The binder covers a patch of a Lactobacillus cysteine desulfurase where a loop bearing proline and tyrosine lies alongside short strands and parts of two helices. The binder is an antibody Fv, with heavy-chain residues marked HC and light-chain residues LC; unmarked residues belong to the target. Numbering is sequential along each chain. All structures and binding outcomes here are computed, not measured.

Target: MLKEVNTIKGDDKSYRVNKNIKRYSLTDVGFAKTKRGNFVMQRSLDPMDPYTAKKKLKIAIDGDLKLLDMSTTDASGLRAIDIFKNTGDKEAIEQYHFLINNLLDREILEIDE

Starting design: VH: QVQLVQSGAEVKKPGESVKVSCKASGYTLTDYYMHWVRQAPGQGLEWMGWISMNTGYTQYNEKFKGRVTITADKSTSTAYMELSSLRSEDTAVYYCARGLNFLLYWGQGTTVTVSS VL: DIQMTQSPSSLSASVGDRVTITCKASQNINNNLAWYQQKPGKAPKLLISSATLWHSGVPSRFSGSGSGTDFTLTISSLQPEDFATYFCQQQLKSPLTFGQGTKVEIK

In silico complex, binder last:
């Protein structure tokens, strides 16, 4: 659900759209536009293979660049999963943080504190 | 803006090898994959493989098994594709393309001609 | 390997025509399909990803549809600059195969 502040299941940090966000930065990191004008990105949480991933990070930003949706999903991109549960998926957690840090560095997201 | 600049055209003889470079500029290279795609004259596009610029892991199209090697130099933001044991059928334009999930940025192409 | 079959191989159309290009995958690829435009002597340009999503700068007259095995690229009103070859590509698993291409010529 698109909201001003969002957190994936199991994470202790929340995020919002960066106030300095630029549309060209979205393109550079793999966002594409829906028919309704929203921006969506899906990225593999498998550091070794981007195309056969069993888990994905999905991020949506509304057309006005104000609202954010975030989830970690299974391979279908349709079912939310908790990558932090039982501490069993260290590689997915590391890849998640790597991807988020890139979005922070690119001023697409910022931490909501 | 990201730009991919490839090395210049090559003329080779059958049995030789060719190494094409692809230098990326515009920002850091730690978060993407470099793909290599070729196109023979008048033909379609053929995916050759990719390398993770972050980890160095590669995946190749089995069609080129044993003949293609893709490498990267993070310090110069440059990826390389080497194709060995060249045949006349390897005459093509070779593209590098930067992708996360899809091939967004493409190099200008490098023409490799293998004369019999 | 997943085969991608495009139809037609070529077509001629007039400016203003609605053009439809299809792409069929040999197995279910969900929405893992991209469309590219390539003009003579140039690298391909990404138009559509994930079957239906627009890349920045792509005119709204281009649209993608489909899922599973059957996909369509539609140009709602052909313009002179749309004279090019169009390729689909599956992005589900290696090798990341392309369709053979569809050449669009202006009458």
């Amino acid at each position: 659900m698109l909201k001003e502040v969002n957190t994936i299941k199991g994470d202790d940090k929340s995020y919002r759209v960066n106030k300095n966000i630029k549309r060209y930065s979205l393109t550079d990191v793999g966002f594409a536009k829906t028919k309704r004008g929203n921006f969506v990105m899906q990225r593999s949480l498998d550091p070794m293979d981007p195309y056969t991933a069993k888990k994905k990070l999905k991020i949506a930003i509304d057309g006005d660049l104000k609202l954010l949706d975030m989830s970690t999903t299974d391979a279908s991109g349709l079912r939310a999963i908790d990558i932090f549960k039982n501490t069993g998926d260290k590689e997915a957690i590391e890849q998640y943080h790597f991807l988020i840090n890139n979005l922070l560095d690119r001023e697409i997201l910022e931490i909501d504190e | 803006q990201v730009q991919l600049v490839q090395s210049g055209a090559e003329v080779k003889k059958p049995g030789e090898s060719v190494k094409v470079s692809c230098k990326a500029s515009g920002y850091t290279l730690t978060d993407y994959y470099m793909h290599w795609v070729r196109q023979a004259p008048g033909q379609g596009l053929e995916w050759m493989g990719w390398i993770s610029m972050n980890t160095g892991y590669t995946q190749y199209n089995e069609k080129f098994k044993g003949r293609v090697t893709i490498t990267a130099d993070k310090s110069t933001s440059t990826a390389y594709m080497e194709l060995s044991s060249l045949r006349s059928e390897d005459t093509a334009v070779y593209y590098c393309a930067r992708g996360l999930n899809f091939l967004l940025y493409w190099g200008q192409g490098t023409t490799v001609t293998v004369s019999s | 390997d997943i085969q991608m079959t495009q139809s037609p191989s070529s077509l001629s159309a007039s400016v203003g025509d609605r053009v439809t290009i299809t792409c069929k995958a040999s197995q279910n690829i969900n929405n893992n399909l991209a469309w590219y435009q390539q003009k003579p002597g140039k690298a391909p340009k990404l138009l559509i990803s994930s079957a239906t999503l627009w890349h920045s700068g792509v005119p709204s007259r281009f649209s993608g549809s489909g899922s599973g095995t059957d996909f369509t690229l539609t140009i709602s009103s052909l313009q002179p600059e749309d004279f090019a070859t169009y390729f689909c590509q599956q992005q589900l698993k290696s090798p990341l195969t392309f369709g053979q291409g569809t050449k669009v010529e202006i009458k």

Trial 1 changes LC Asn32 to Asp and LC Leu92 to Phe. The asparagine, in CDR-L1, only grazes Lys56, and the leucine, in CDR-L3, hardly reaches Tyr51 and Thr52. This variant is a stronger predicted binder than the start and becomes the working design. LC Asp32 forms a salt bridge with Lys56, while LC Phe92 stays in marginal contact. Charge pairing plausibly helps, but this trial cannot separate the two replacements.

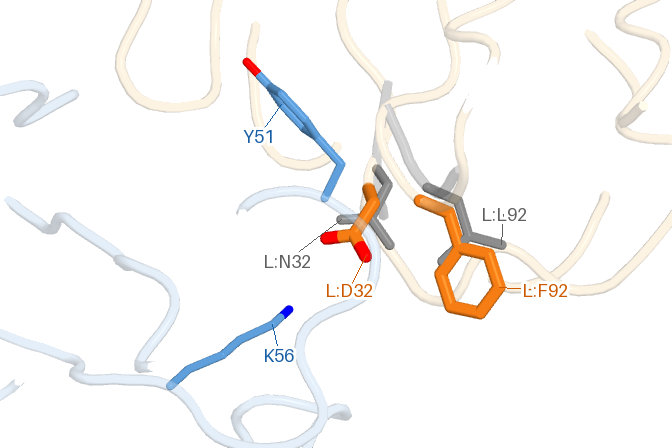
LC Leu92 to Phe and LC Asn32 to Asp near Tyr51 and Lys56, with old side chains gray, new ones orange and target residues blue. Only one of the repeated predictions is pictured each time, with dashes for its possible hydrogen bonds; a bond that most other predictions lack is treated as absent in the text.

Trial 2 changes LC Lys93, which brushes Tyr51 and Thr52, to Ile. We'd expect weaker binding than the working design's, so the lysine stays. The isoleucine rests against Thr52, a closer contact that does not explain the loss.

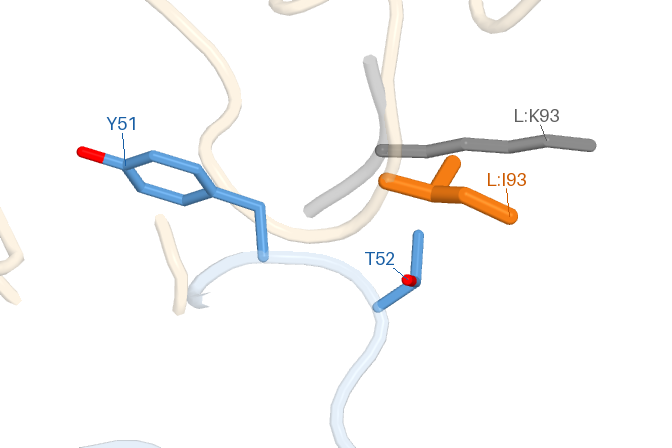
LC Lys93 to Ile near Tyr51 and Thr52.

Trial 3 changes LC Ser50 to Thr and LC Phe92 to Tyr. The serine, in CDR-L2, skims Gln42, and the phenylalanine skims Tyr51 and Thr52. In the modelled complex, the variant binds about as favorably as the working design, which is retained. Both contacts stay slight, although LC Asn30 gains a hydrogen bond to the Ala75 backbone and contact with Ser76. These conservative replacements seem tolerated together.

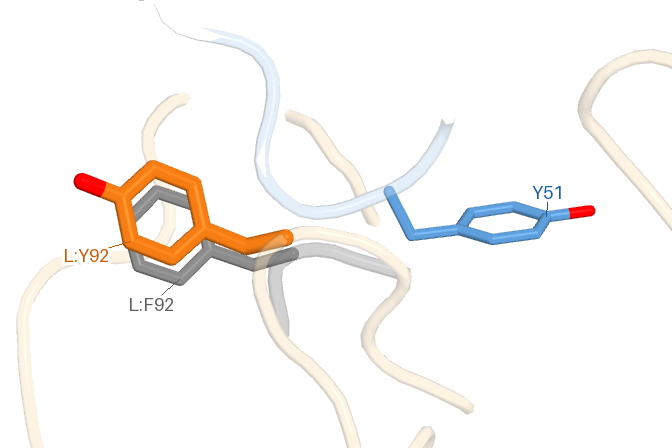
LC Phe92 to Tyr near Tyr51.

Trial 4 changes LC Lys93, at the fringe of Tyr51 and Thr52, to Trp. Predicted affinity is severely compromised, and the replacement is dropped. The complex cannot be modelled reliably. Since isoleucine also loses, this position may prefer a flexible, charged side chain to a hydrophobic one.

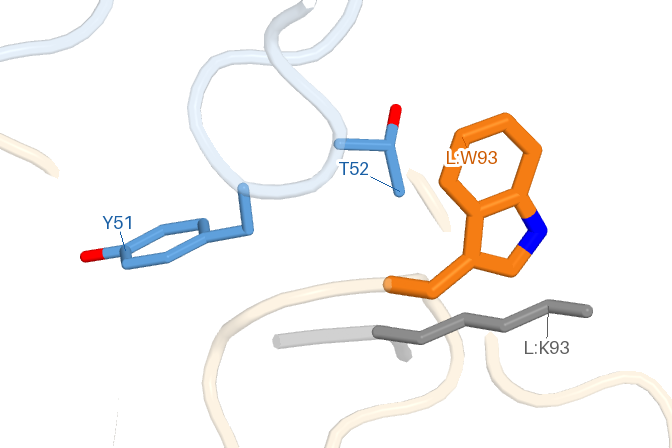
LC Lys93 to Trp near Tyr51 and Thr52.

Trial 5 changes HC Leu29, which lies against Val29 and Arg106 from CDR-H1, to Gln. The predicted interaction is essentially unaffected, and the leucine stays. The glutamine keeps contact with Arg106 and hydrogen-bonds to it but leaves Val29, perhaps an even trade of hydrophobic for polar contact.

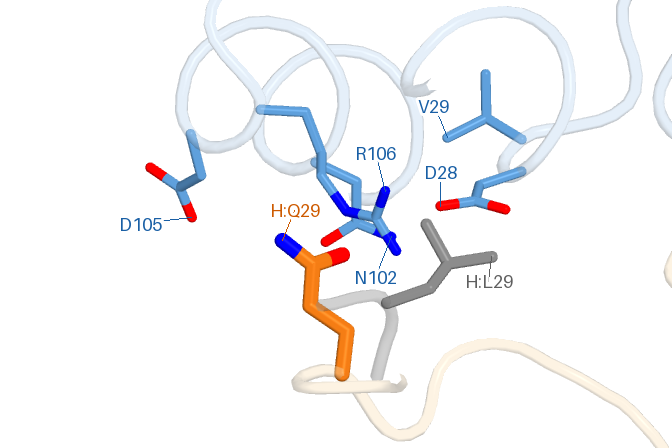
HC Leu29 to Gln near Val29, Asn102 and Arg106.

Trial 6 changes LC Ser50, in faint contact with Gln42, to Lys. The variant is predicted to be about as good a binder as the working design and is not adopted. The new positive charge sits close to Lys56, and the LC Asp32 salt bridge disappears, while LC Leu53 gains contact with Val40. Either that packing compensates, or the bridge contributes little here.

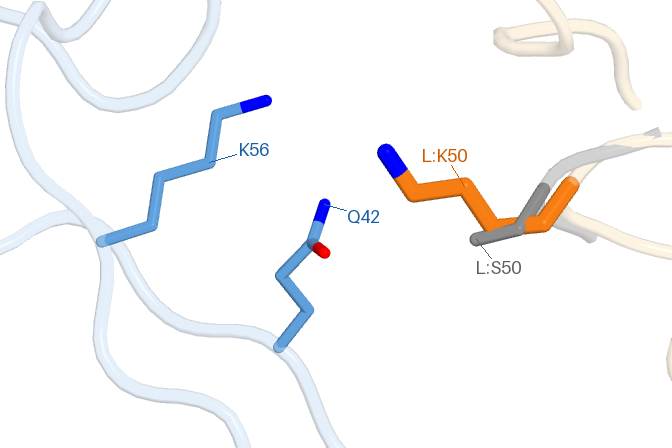
LC Ser50 to Lys near Gln42 and Lys56.

Trial 7 changes LC Leu53 to His and LC Ser56 to Thr, both in CDR-L2. The leucine covers strand residues Ala32, Lys33 and Thr34, and the serine meets Thr27. This variant is a much weaker predicted binder and is set aside. LC His53 touches Ala32, Thr34 and Val40, and LC Thr56 hydrogen-bonds to Thr27. A polar ring may suit these small side chains less than leucine does, though either replacement could be responsible.

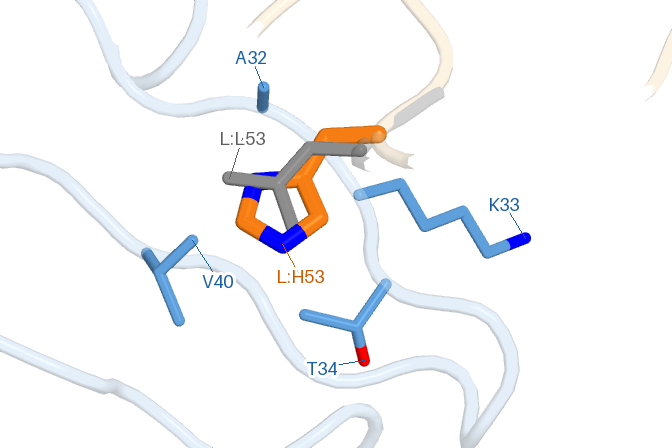
LC Leu53 to His near Ala32, Lys33, Thr34 and Val40.

Trial 8 changes HC His35 to Tyr and LC Leu96 to Lys. Both original residues press against Tyr51, and the histidine also hydrogen-bonds to it. We'd expect far weaker binding, so neither replacement is kept. Both still touch Tyr51, but that hydrogen bond is gone. LC Lys96 gains a salt bridge with Asp49 and a hydrogen bond to Thr52, and further polar contacts appear, including at Asp28. Crowding Tyr51 or burying a charge beside it may outweigh these gains.

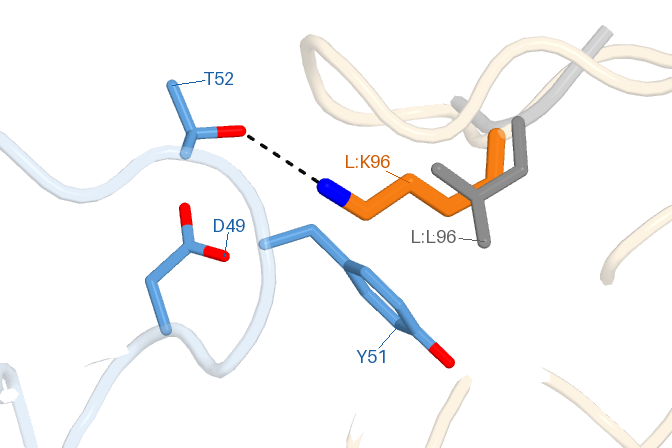
LC Leu96 to Lys near Asp49, Tyr51 and Thr52.

Trial 9 changes HC Leu100, a CDR-H3 residue resting on Val29 and Arg43, to Phe. In the modelled complex, the variant binds more favorably, and it becomes the working design. The ring lies against Arg43, and contacts form between HC Leu29 and Asn102, HC Asn101 and Tyr51, and HC Tyr105 and Asp28. HC Asn101 loses its hydrogen bond to the Gln42 backbone. Aromatic faces pair well with arginine, which may account for the gain.

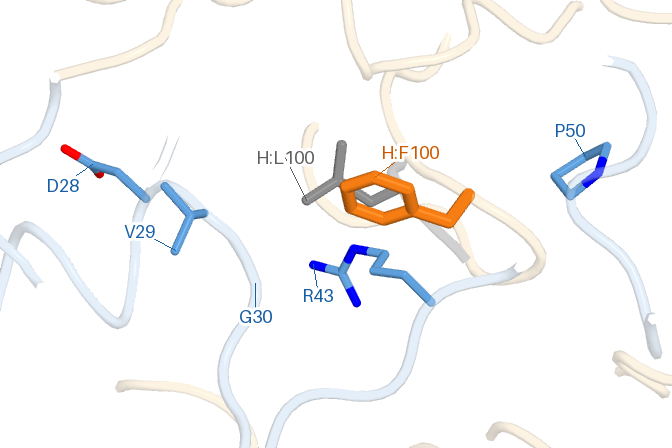
HC Leu100 to Phe near Val29, Arg43 and Pro50.

Trial 10 changes the neighboring HC Asn101, now against Tyr51, to Phe. Computed affinity is compromised, and the asparagine stays. The phenylalanine reaches Gln42, Arg43, Ser44, Pro50 and Tyr51, and its backbone hydrogen-bonds to Tyr51. This wider footprint does not explain the loss, though burying polar groups may carry a cost.

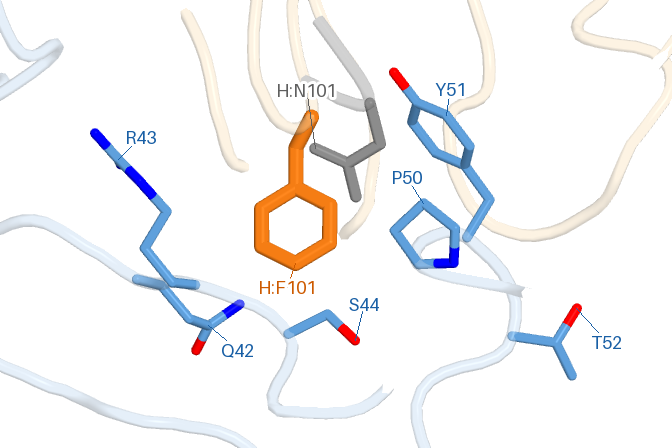
HC Asn101 to Phe near Gln42, Arg43, Ser44, Pro50 and Tyr51.

Trial 11 changes HC Tyr57 to Lys and LC Asn30 to Tyr. The tyrosine, in CDR-H2, leans on Met48, while the asparagine has no consistent partner. The predicted interaction benefits, and both replacements enter the working design. HC Lys57 still meets Met48, LC Tyr30 covers Ala75 and Ser76, and LC Phe92 gains a main-chain hydrogen bond with Ala53. The packing of HC Leu29 on Asn102 and HC Tyr105 on Asp28 is lost. The new ring plausibly helps by reaching another loop, but its effect is not isolated.

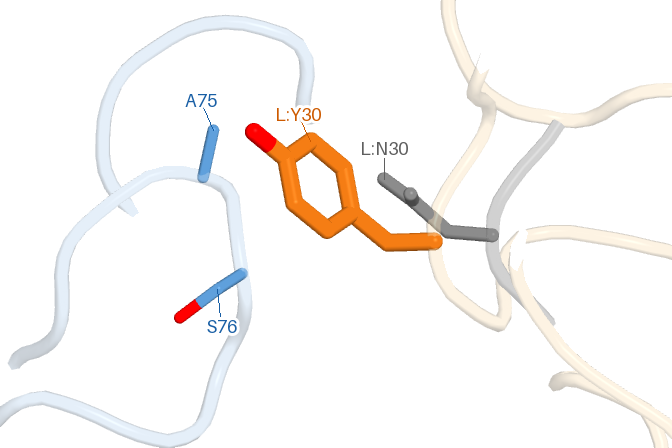
LC Asn30 to Tyr near Ala75 and Ser76.

Trial 12 changes LC Asp32 to Asn and LC Phe92 to Leu. The aspartate now hydrogen-bonds to Thr52 and pairs with Lys56, and the phenylalanine holds Thr52 and Ala53 through packing and main-chain hydrogen bonds. The variant is predicted to be a far worse binder and is discarded. LC Asn32 offers only a hydrogen bond to Lys56, LC Leu92 keeps only the main-chain bond with Thr52, and HC contacts around Tyr51 shift. A looser hold on this loop is a likely cause.

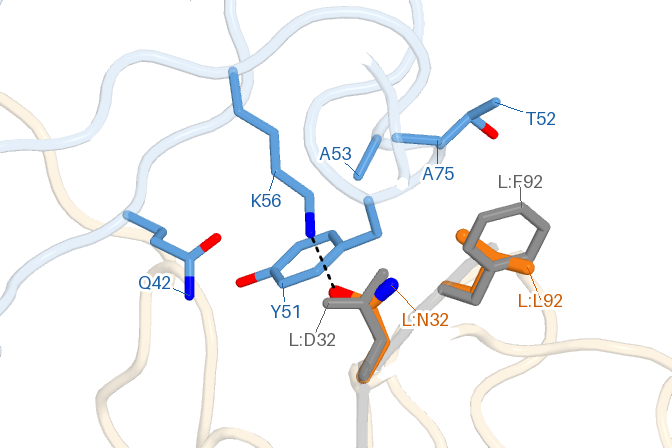
LC Phe92 to Leu and LC Asp32 to Asn near Thr52, Ala53 and Lys56.

Trial 13 changes HC Asp31 to Asn and LC Phe92 to Leu. The aspartate sits against helix residues Phe98, Leu99 and Asn102, and the phenylalanine against Thr52 and Ala53. This variant is a much weaker predicted binder, so the working design stands. HC Asn31 retains only Phe98, LC Leu92 scarcely meets the loop, and LC Asp32 loses its bond to Thr52. Losses at either site could contribute.

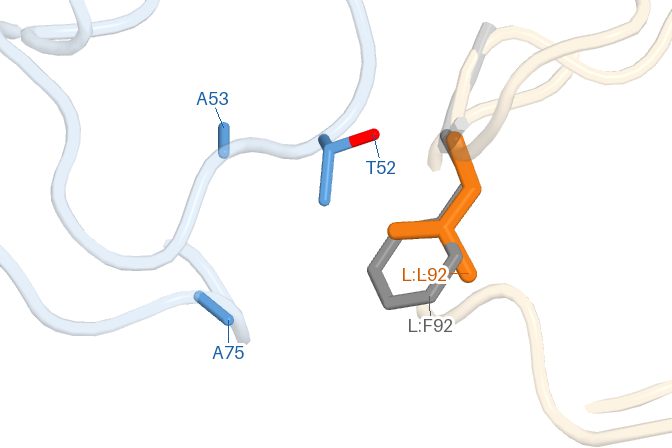
LC Phe92 to Leu near Thr52, Ala53 and Ala75.

Trial 14 changes HC Tyr105 to Ile and LC Asp32 to Thr. The tyrosine hydrogen-bonds to Asp28, and the aspartate engages Thr52 and Lys56. We'd expect much weaker binding, and both replacements are dropped. HC Ile105 makes no lasting contact, LC Thr32 only grazes Lys56, and LC Phe92 loses its packing against Thr52. Removing polar links on both chains probably explains the drop, in unknown shares.

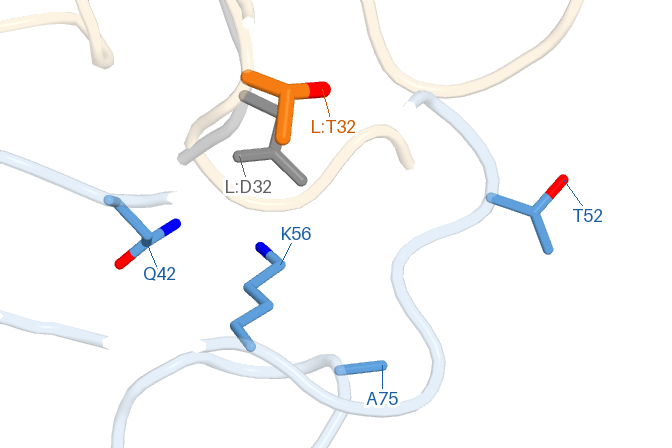
LC Asp32 to Thr near Thr52 and Lys56.

Trial 15 changes HC Asp31 to Met and HC Leu104 to Asn. The aspartate touches Phe98, Leu99 and Asn102, while the leucine skirts Thr27, Asp28 and Gly30. In the modelled complex, the variant binds less favorably and is not kept. HC Met31 loses Leu99, HC Asn104 remains peripheral, and the bond from LC Asp32 to Thr52 disappears. Such a distant change suggests a small shift in how the Fv sits.

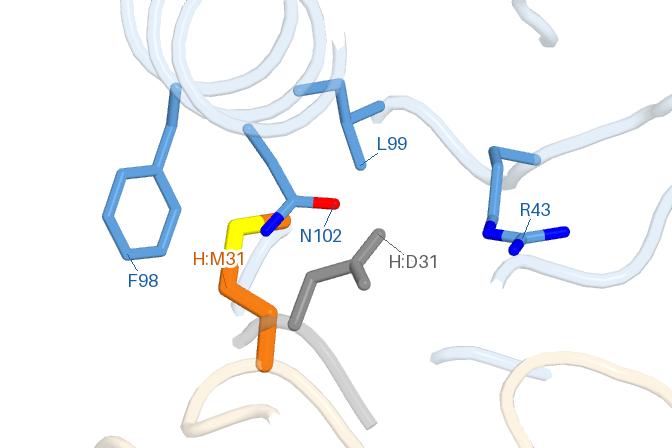
HC Asp31 to Met near Phe98, Leu99 and Asn102.

Trial 16 changes HC Leu104 to His and LC Leu96 to Trp. The first leucine lightly touches Thr27, Asp28 and Gly30, and the second supports Tyr51. Predicted affinity falls sharply, and both leucines stay. No dependable structure emerges, so crowding of Tyr51 by tryptophan is only a possibility.

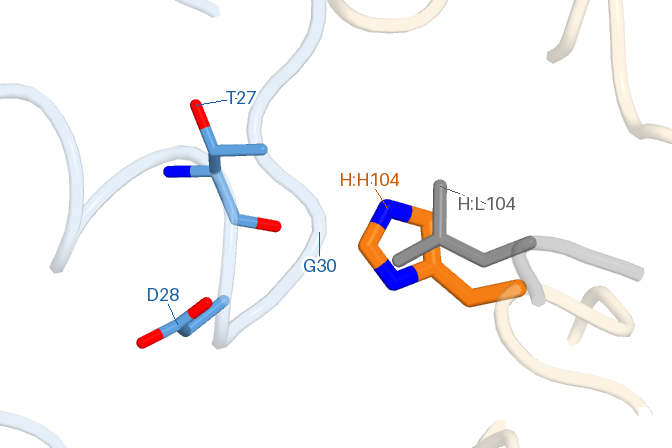
HC Leu104 to His near Thr27, Asp28 and Gly30.

Trial 17 changes LC Phe92, which packs and hydrogen-bonds with Thr52 and Ala53, to Leu on its own. The predicted interaction suffers greatly, and the phenylalanine stays. The leucine loses the main-chain bonds and only brushes the loop. Contacts from LC Tyr30 to Ala75, LC Asp32 to Thr52 and LC Ser94 to Tyr51 also vanish, despite HC gains at Tyr51. The ring appears to seat the surrounding LC residues, and its removal could be enough to explain trials 12 and 13.

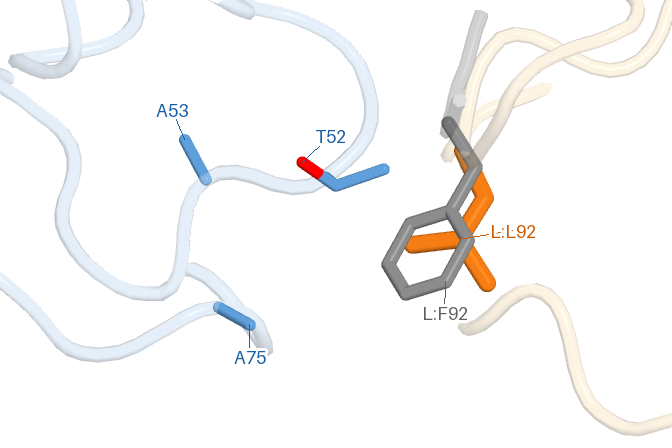
LC Phe92 to Leu near Thr52, Ala53 and Ala75.

Trial 18 changes HC Phe100 to Leu and LC Leu53 to Phe. The phenylalanine contacts Val29 and Arg43, and the leucine Ala32, Thr34 and Val40. The variant is predicted to be a far worse binder and is rejected. Its placement is too uncertain to read contacts from. It undoes the gain of trial 9, and a ring may also fit the strand surface poorly, consistent with trial 7.

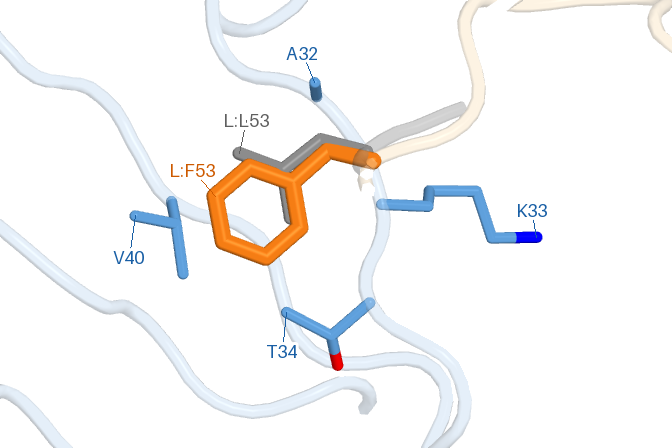
LC Leu53 to Phe near Ala32, Lys33, Thr34 and Val40.

The best design overall comes from trial 11 and carries HC Tyr57 to Lys, HC Leu100 to Phe, LC Asn30 to Tyr, LC Asn32 to Asp and LC Leu92 to Phe. It is predicted to bind far better than the start, with a confidently modelled interface.

Final design: VH: QVQLVQSGAEVKKPGESVKVSCKASGYTLTDYYMHWVRQAPGQGLEWMGWISMNTGKTQYNEKFKGRVTITADKSTSTAYMELSSLRSEDTAVYYCARGFNFLLYWGQGTTVTVSS VL: DIQMTQSPSSLSASVGDRVTITCKASQNIYNDLAWYQQKPGKAPKLLISSATLWHSGVPSRFSGSGSGTDFTLTISSLQPEDFATYFCQQQFKSPLTFGQGTKVEIK

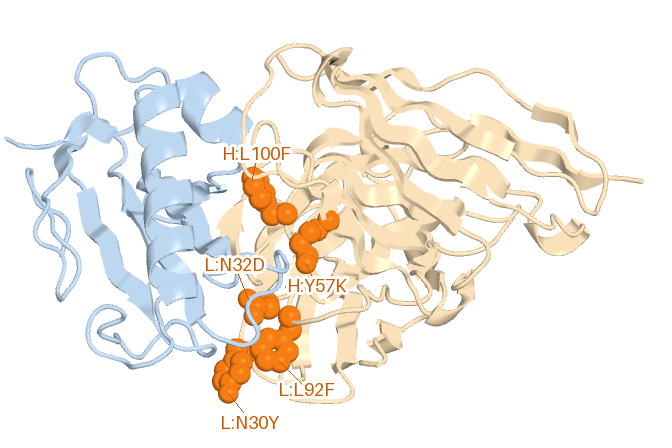
The final complex, with the target pale blue, the binder pale orange and side chains that differ from the start as orange spheres.

The predictions favor a binder that closely surrounds the loop from Met48 to Ala53. The clearest preferences are aromatic: Phe at LC 92 against Thr52 and Ala53, where Tyr also seems tolerated, and Phe at HC 100 against Arg43. Asp at LC 32 facing Thr52 and Lys56 is favored too, as is Tyr at LC 30 over Ala75 and Ser76 alongside Lys at HC 57, though these rest on paired replacements. With the same caveat, the predictions favor keeping HC His35 and LC Leu96 near Tyr51, LC Leu53 on the strands, HC Asp31 by Phe98 and HC Tyr105 bonded to Asp28.

They disfavor hydrophobic replacements of LC Lys93, a large ring at HC 101, and added bulk or charge beside Tyr51. On this surface, extra contacts alone are a poor guide to better predicted binding.